The target, an HTH lacI-type domain-containing protein from Flavobacteriaceae: MTTLKKISHLTGFSISTISKALNDKHDINVDTKRIIQEFALKTDYRPNKNALALRSSKSSIIAIIVPRINNALYSEMLYDIQKCASKKGYRIMLFQSFEEVATIKHYLEDINDGSVDAAIVLTINKNIENEISLSKRRNLPTVFIQINHEQSNFNIKESCAELFENLLKQIN

The starting design, an 80-residue minibinder: MSDKEVVEIERVGNALEFTLKNGEVIRAIPNRSDDDPVAVVLQLNENIEIRTYADEDEDGDVTFTIFARLDLSKPDRRRQ

Computed backbone of the complex, before any changes:
Amino acid sequence: MTTLKKISHLTGFSISTISKALNDKHDINVDTKRIIQEFALKTDYRPNKNALALRSSKSSIIAIIVPRINNALYSEMLYDIQKCASKKGYRIMLFQSFEEVATIKHYLEDINDGSVDAAIVLTINKNIENEISLSKRRNLPTVFIQINHEQSNFNIKESCAELFENLLKQIN
Amino acid sequence: MSDKEVVEIERVGNALEFTLKNGEVIRAIPNRSDDDPVAVVLQLNENIEIRTYADEDEDGDVTFTIFARLDLSKPDRRRQ
């Protein structure tokens, strides 16, 4: 059985360099990447096929990050988002942020591995644009829905559903 | 709803195109420098603003981030 440690021993490259090459990262030398990838193929090394497939294809999953599900406004918006997602053939993956920016960032970075096609973040933090710091190396389309939550106004949520449908088109 | 409502969003090459109800097309294109990022800003009505950023990584891959600001607290008070 060929492992990353064995490949490191046989090729002389670090485990980190080998992992980057096998995950097709672009922050290593192209010739080095090719050497490692060719060596792994010749030695029948098989990385986690499901992880590689997720990086290279659509999952049909949308992550939705809400402050909390036990709030009428967020529950109603989640209902509308899920309804739009289902009509487009998407399933949802649900996270609760509790309005903690660090938690939002953590989830967005965790799912930036191809497990979802896009993320939708609900927040009442009007400064989220300035407070969130996302790596430019991410490949996950993300929509932040910033809500001035002074009270529930359900009369405009159908306009928001129409907006969600249009925004979801960017993640196809 | 106004004629500036977004009715279609489409990725065209490295740009994100917003088609408005009146037929106008607004494009979000990648920011290529570390200078102040430029957002495409659309005000659909008094309650909804969309700010769109397009970022290109070192490998030329473009990712879009959208901030949709929903002001649910202030209906249009000029209407009778």
């Amino acid at each position: 059985m060929t492992t990353l440690k064995k490949i490191s021993h046989l090729t002389g490259f670090s485990i980190s360099t080998i992992s980057k090459a096998l995950n097709d990262k672009h922050d290593i030398n192209v010739d080095t990447k090719r050497i490692i990838q060719e060596f792994a193929l010749k030695t029948d090394y098989r990385p986690n096929k499901n992880a590689l497939a997720l990086r290279s294809s659509k999952s049909s999953i949308i992550a939705i990050i809400v402050p909390r599900i036990n709030n009428a406004l967020y529950s109603e918006m989640l209902y509308d988002i899920q309804k739009c997602a289902s009509k487009k053939g998407y399933r949802i993956m649900l996270f609760q942020s509790f309005e903690e920016v660090a938690t939002i960032k953590h989830y967005l970075e965790d799912i930036n591995d191809g497990s979802v096609d896009a993320a939708i973040v609900l927040t009442i933090n009007k400064n989220i644009e300035n407070e969130i710091s996302l790596s430019k190396r991410r490949n996950l389309p993300t929509v932040f829905i910033q809500i001035n939550h002074e009270q529930s106004n359900f009369n405009i949520k159908e306009s928001c559903a129409e907006l969600f449908e249009n925004l979801l088109k960017q993640i196809n | 709803m106004s004629d500036k409502e977004v009715v279609e969003i489409e990725r065209v090459g490295n740009a994100l195109e917003f088609t408005l109800k009146n037929g106008e097309v607004i494009r979000a294109i990648p920011n290529r420098s570390d200078d102040d990022p430029v957002a495409v800003v659309l005000q659909l009505n008094e309650n909804i603003e969309i700010r769109t950023y397009a970022d290109e990584d070192e490998d030329g891959d473009v990712t879009f981030t959208i901030f949709a600001r929903l002001d649910l607290s202030k209906p249009d008070r000029r209407r009778q």

The site centred on a target strand, Thr142 to Ile147, which paired with the binder's sixth strand through backbone hydrogen bonds. On one flank, binder Phe67 lay against target Ile128, Ile132 and Phe144, with Glu129 close by. On the other ran the target helix bearing Glu162, Leu163, Asn166 and Gln170.

All structures and binding outcomes here were computed, and none was measured. Each round edited the best design so far, called the parent.

## Round 1: Val6

Threonine went in place of Val6, a binder loop residue that grazed target Asn166. Predicted engagement of the target waned. Thr6 held no steady contact and the binder shifted position, though so faint a lost contact hardly explained the decline.

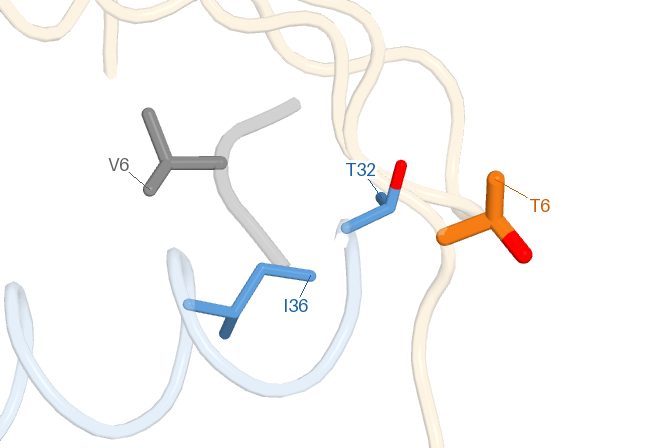
Threonine in place of Val6 near target Thr32 and Ile36, with the old binder overlaid on the new pose, the old side chain gray, the new orange and target residues blue. In every panel, a dashed line is a polar contact in that particular model; the description keeps to bonds found in a majority of the models.

## Round 2: Arg69

Lysine went in place of Arg69, which reached from the binder's sixth strand to form a salt bridge with target Glu129 and rest against Gln146. Predicted affinity increased, and this variant became the parent.

Lys69 lost the bridge and only brushed Gln146. Elsewhere, binder Arg11 gained a hydrogen bond to the backbone of target Gln170, while binder Leu44 and Asn45 met target Glu162. The smaller side chain may have let the binder settle against the helix.

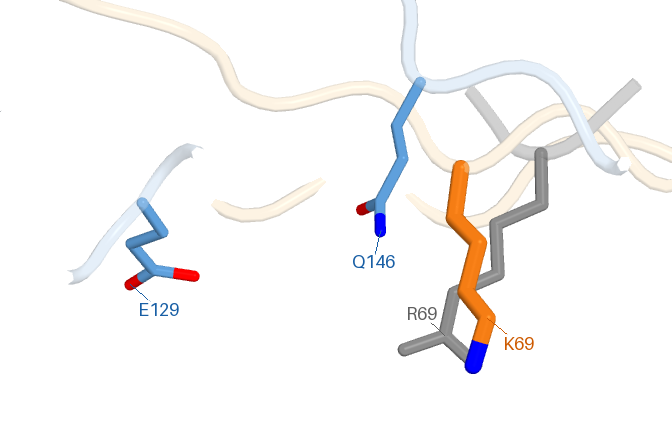
Lysine in place of Arg69, with target Glu129 and Gln146.

## Round 3: Ile48

Glutamine went in place of Ile48, which sat on the binder's fifth strand against target Ser159. The variant lost heavily to the parent on predicted affinity. Gln48 merely skimmed target Leu163, and the helix contacts gained in round 2 vanished. A branched, nonpolar side chain probably seated this region better than a flexible amide.

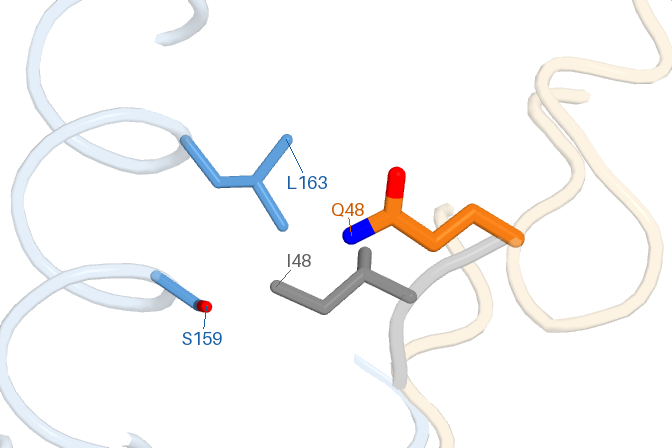
Glutamine in place of Ile48, with target Ser159 and Leu163.

## Round 4: Asp59

Proline went in place of Asp59, a binder loop residue lightly touching target Leu4, Ser19, Tyr45, Asn48 and Arg55. In short, binding was predicted to be much worse. No reliable pose emerged. Proline restricts the backbone and may have distorted the loop leading into the pairing strand.

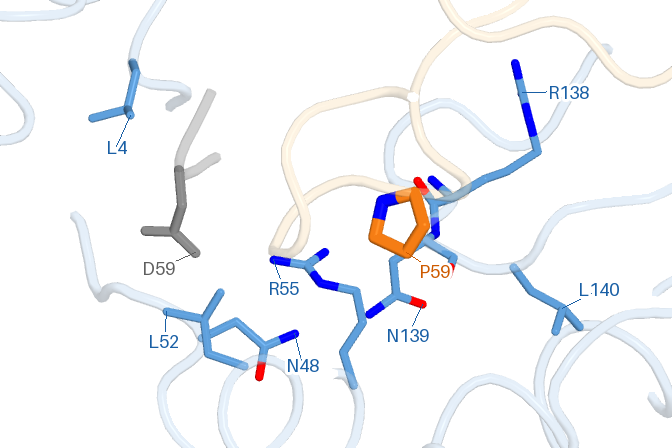
Proline in place of Asp59, overlaid on the earlier pose, with target residues including Leu4, Asn48, Arg55 and Arg138.

## Round 5: Ile9 and Leu44

Valine went in place of Ile9, and glutamate in place of Leu44. Binder Ile9, on the first strand, had lain against target Asn166 and Lys169; binder Leu44, on the fourth, against target Glu162. Predicted engagement fell sharply, and the complex could not be modelled with confidence. Glu44 might have repelled Glu162, or the shorter Val9 might have loosened the packing, but the paired edits left the cause open.

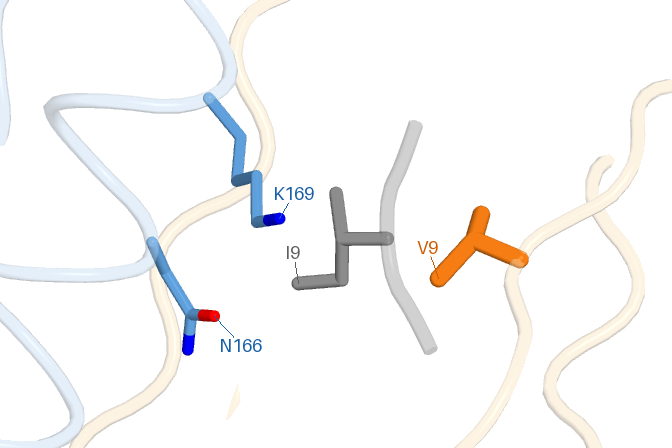
Valine in place of Ile9, overlaid on the earlier pose, with target Asn166 and Lys169.

## Round 6: Leu44

Tyrosine went in place of Leu44, the binder residue resting on target Glu162. Predicted affinity rose, making this the new parent.

Tyr44 packed against target Leu163 and hydrogen-bonded to Asn166 and the backbone of Glu162. A ring with a polar tip likely suited this partly greasy, partly polar helix face, outweighing the hydrogen bonds lost by binder Arg11 and Asn45.

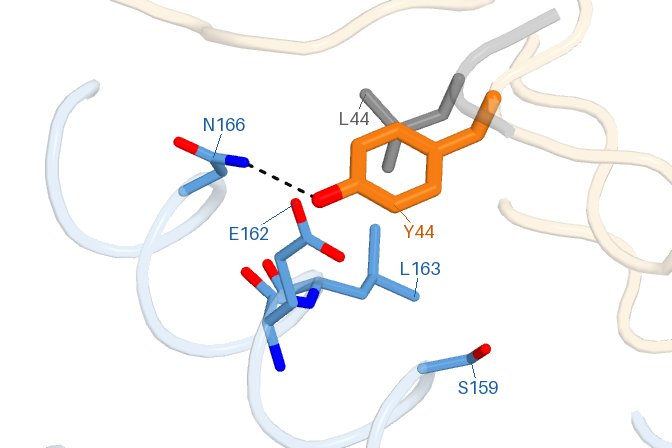
Tyrosine in place of Leu44, with target Ser159, Glu162, Leu163 and Asn166.

## Round 7: Asn45 and Ile50

Serine went in place of Asn45, and leucine in place of Ile50. On the binder's fourth strand, Asn45 had hydrogen-bonded to target Ser159; on its fifth, Ile50 had no lasting target contact. The variant beat the parent on predicted affinity and replaced it.

Ser45 only grazed target Ser159, and Leu50 target Leu163. However, binder Ile48 now met target Ile156, while binder Leu72 and Asp76 gained hydrogen bonds to target Asn155 and Glu158, respectively. The benefit was probably indirect, and neither edit could be credited alone.

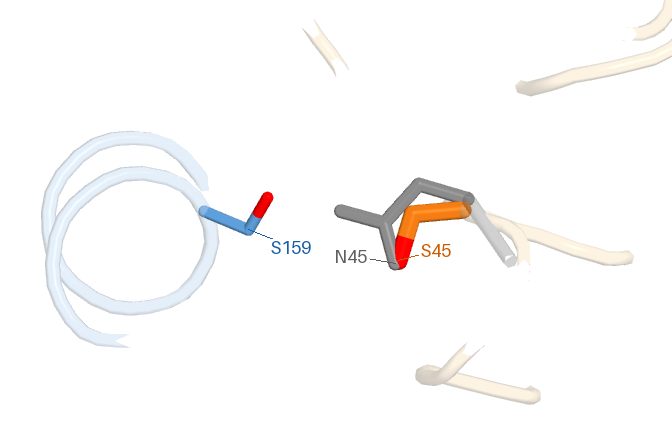
Serine in place of Asn45, with target Ser159 and the old binder overlaid on the new pose.

## Round 8: Arg11 and Tyr53

Glutamate went in place of Arg11, and phenylalanine in place of Tyr53. Binder Arg11 had rested on target Gln170 and Asn172, while binder Tyr53 had packed against and hydrogen-bonded to target Glu129. The upshot was far weaker predicted binding.

The binder moved, Glu11 found no stable partner, and Phe53 kept the packing without the bond. The charge reversal, the missing hydroxyl or both could have been responsible.

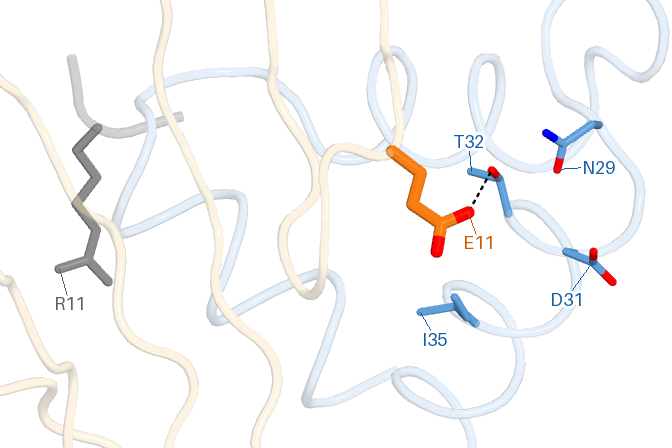
Glutamate in place of Arg11, with target Asn29, Asp31, Thr32 and Ile35 and the old binder overlaid on the new pose.

## Round 9: Tyr44

Leucine went in place of Tyr44, the binder's link to target Glu162, Leu163 and Asn166. Predicted engagement waned steeply. Leu44 touched only Glu162, the pose changed, and binder Asn47, Ile48 and Leu70 all left target Ile156. As in round 6, the comparison suggested that a polar ring anchored this flank better than leucine.

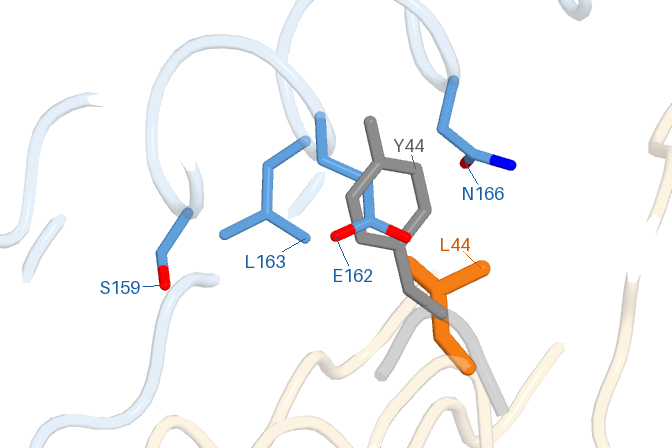
Leucine in place of Tyr44, with target Ser159, Glu162, Leu163 and Asn166.

## Round 10: Ala68

Glycine went in place of Ala68, whose backbone paired the binder's sixth strand with target Phe144 and Gln146. Predicted affinity decreased relative to the parent. Gly68 kept those bonds, but binder Phe67 lost target Gln146, and binder Asn47 and Ile48 lost target Ile156. Glycine's flexibility may have slackened the strand, despite new bonds to target Gln170.

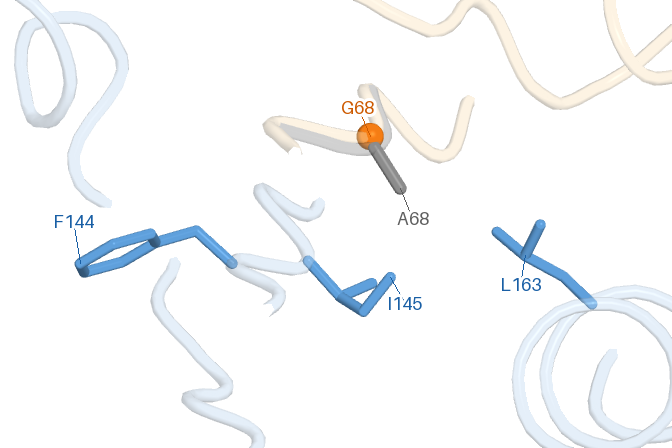
Glycine in place of Ala68, with target Phe144, Ile145 and Leu163.

## Round 11: Tyr44

Histidine went in place of Tyr44, which packed and hydrogen-bonded along the target helix. The variant roughly tied on predicted affinity, so the parent stayed. His44 lacked tyrosine's bonds to the target backbone, yet still lay against Glu162 and Leu163 and bonded to Asn166. Those shared contacts seemed to be the ones that mattered.

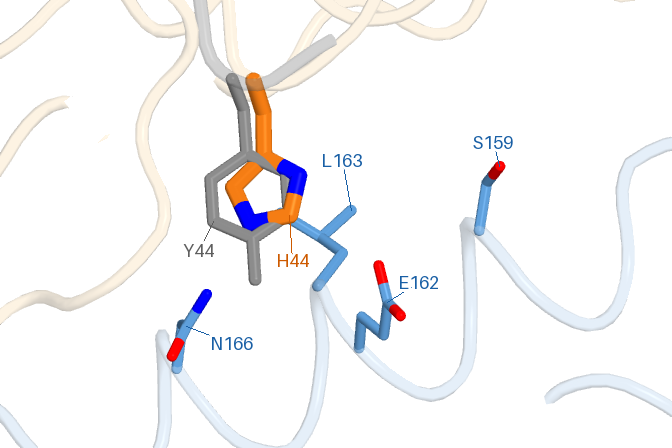
Histidine in place of Tyr44, with target Ser159, Glu162, Leu163 and Asn166.

## Round 12: Glu8

Threonine went in place of Glu8, on the binder's first strand and just within reach of target Asn166 and Lys169. The verdict was little predicted change in binding, and the parent was kept. Thr8 still brushed Asn166, suggesting a peripheral position whose charge contributed little.

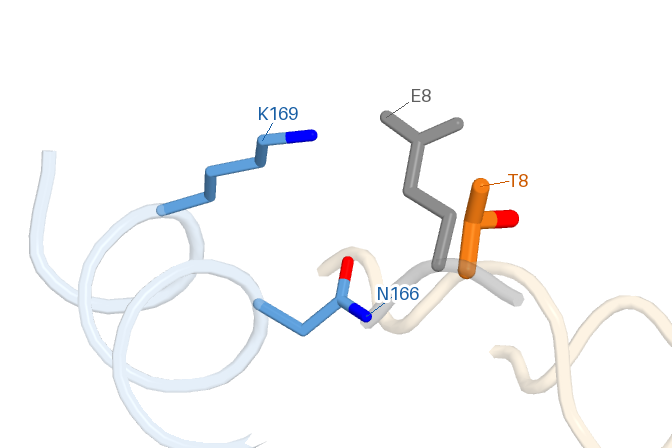
Threonine in place of Glu8, with target Asn166 and Lys169.

## Round 13: Phe64

Lysine went in place of Phe64, whose backbone bonded the binder's sixth strand to target Thr142. Predicted engagement dropped greatly. That bond survived, but the binder shifted, and its Ile9, Arg11 and Tyr44 each lost a contact with the helix. The nonpolar ring may have braced the binder's own fold in a way a charged chain could not.

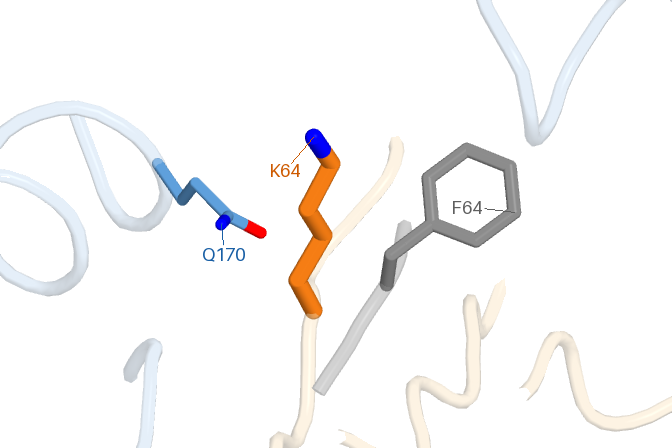
Lysine in place of Phe64, with target Gln170 and the old binder overlaid on the new pose.

## Round 14: Asp55 and Phe64

Glutamate went in place of Asp55, and glutamine in place of Phe64. Binder Asp55, on the fifth strand, had skimmed target Lys136, and binder Phe64 had paired with target Thr142. Predicted affinity fell far below the parent's.

Glu55 made no steady contact. Gln64 kept the backbone bond, but binder Tyr44, Thr63 and Lys69 lost packing contacts. This fitted a need for a nonpolar residue at binder position 64, although Glu55 might have contributed.

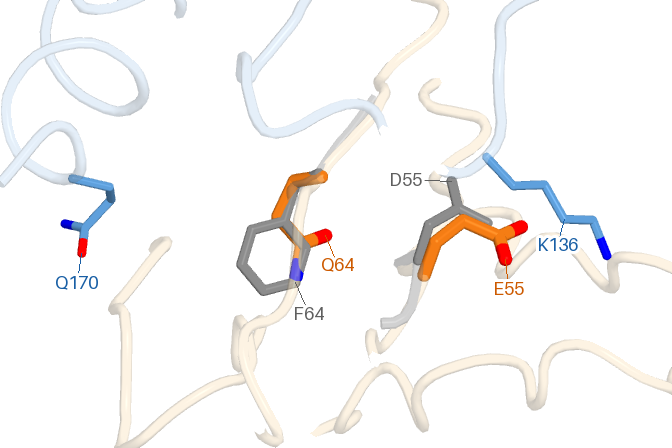
Glutamine in place of Phe64 and glutamate in place of Asp55, with target Lys136 and Gln170.

## Round 15: Arg32 and Asn47

Tyrosine went in place of Arg32, and histidine in place of Asn47, both in binder loops. Arg32 had no regular target partner, whereas Asn47 lay against target Ile156. The variant lost badly on predicted affinity and yielded no trustworthy pose. Histidine may have crowded Ile156, but the edits' effects could not be separated.

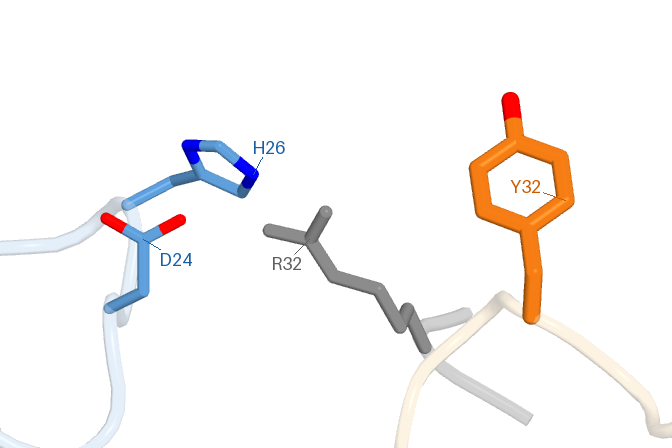
Tyrosine in place of Arg32, overlaid on the earlier pose, with target Asp24 and His26.

## What the target wanted

The overall best came from round 7 and carried Tyr44, Ser45, Leu50 and Lys69. Its interface was modelled with confidence, and it was predicted to bind far better than the starting design.

Its sequence: MSDKEVVEIERVGNALEFTLKNGEVIRAIPNRSDDDPVAVVLQYSENIELRTYADEDEDGDVTFTIFAKLDLSKPDRRRQ

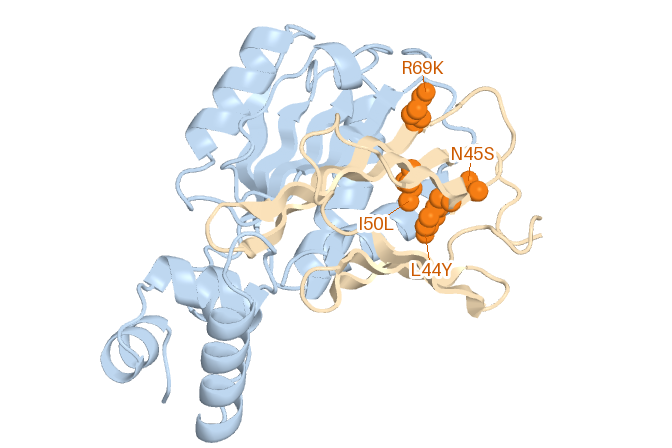
The final complex, with the target pale blue, the binder pale orange and side chains that differ from the start as orange spheres.

The predictions favored a firm binder strand, residues 64 to 70, paired with target Thr142 to Asn148. Binder Ile66, Phe67, Leu70 and nearby Leu72 supplied nonpolar packing, while binder Arg51 and Tyr53 held target Glu129, though none of these was edited alone. At binder position 69, lysine was preferred even at the cost of a salt bridge.

Along the target helix, the predictions favored a hydrogen-bonding ring, tyrosine or histidine, at binder position 44, and nonpolar isoleucine at 48. They argued against leucine at 44, glutamine at 48, threonine at 6, proline at 59, glycine at 68, and trading the binder's Phe64 for a charged or, less certainly, a neutral polar side chain.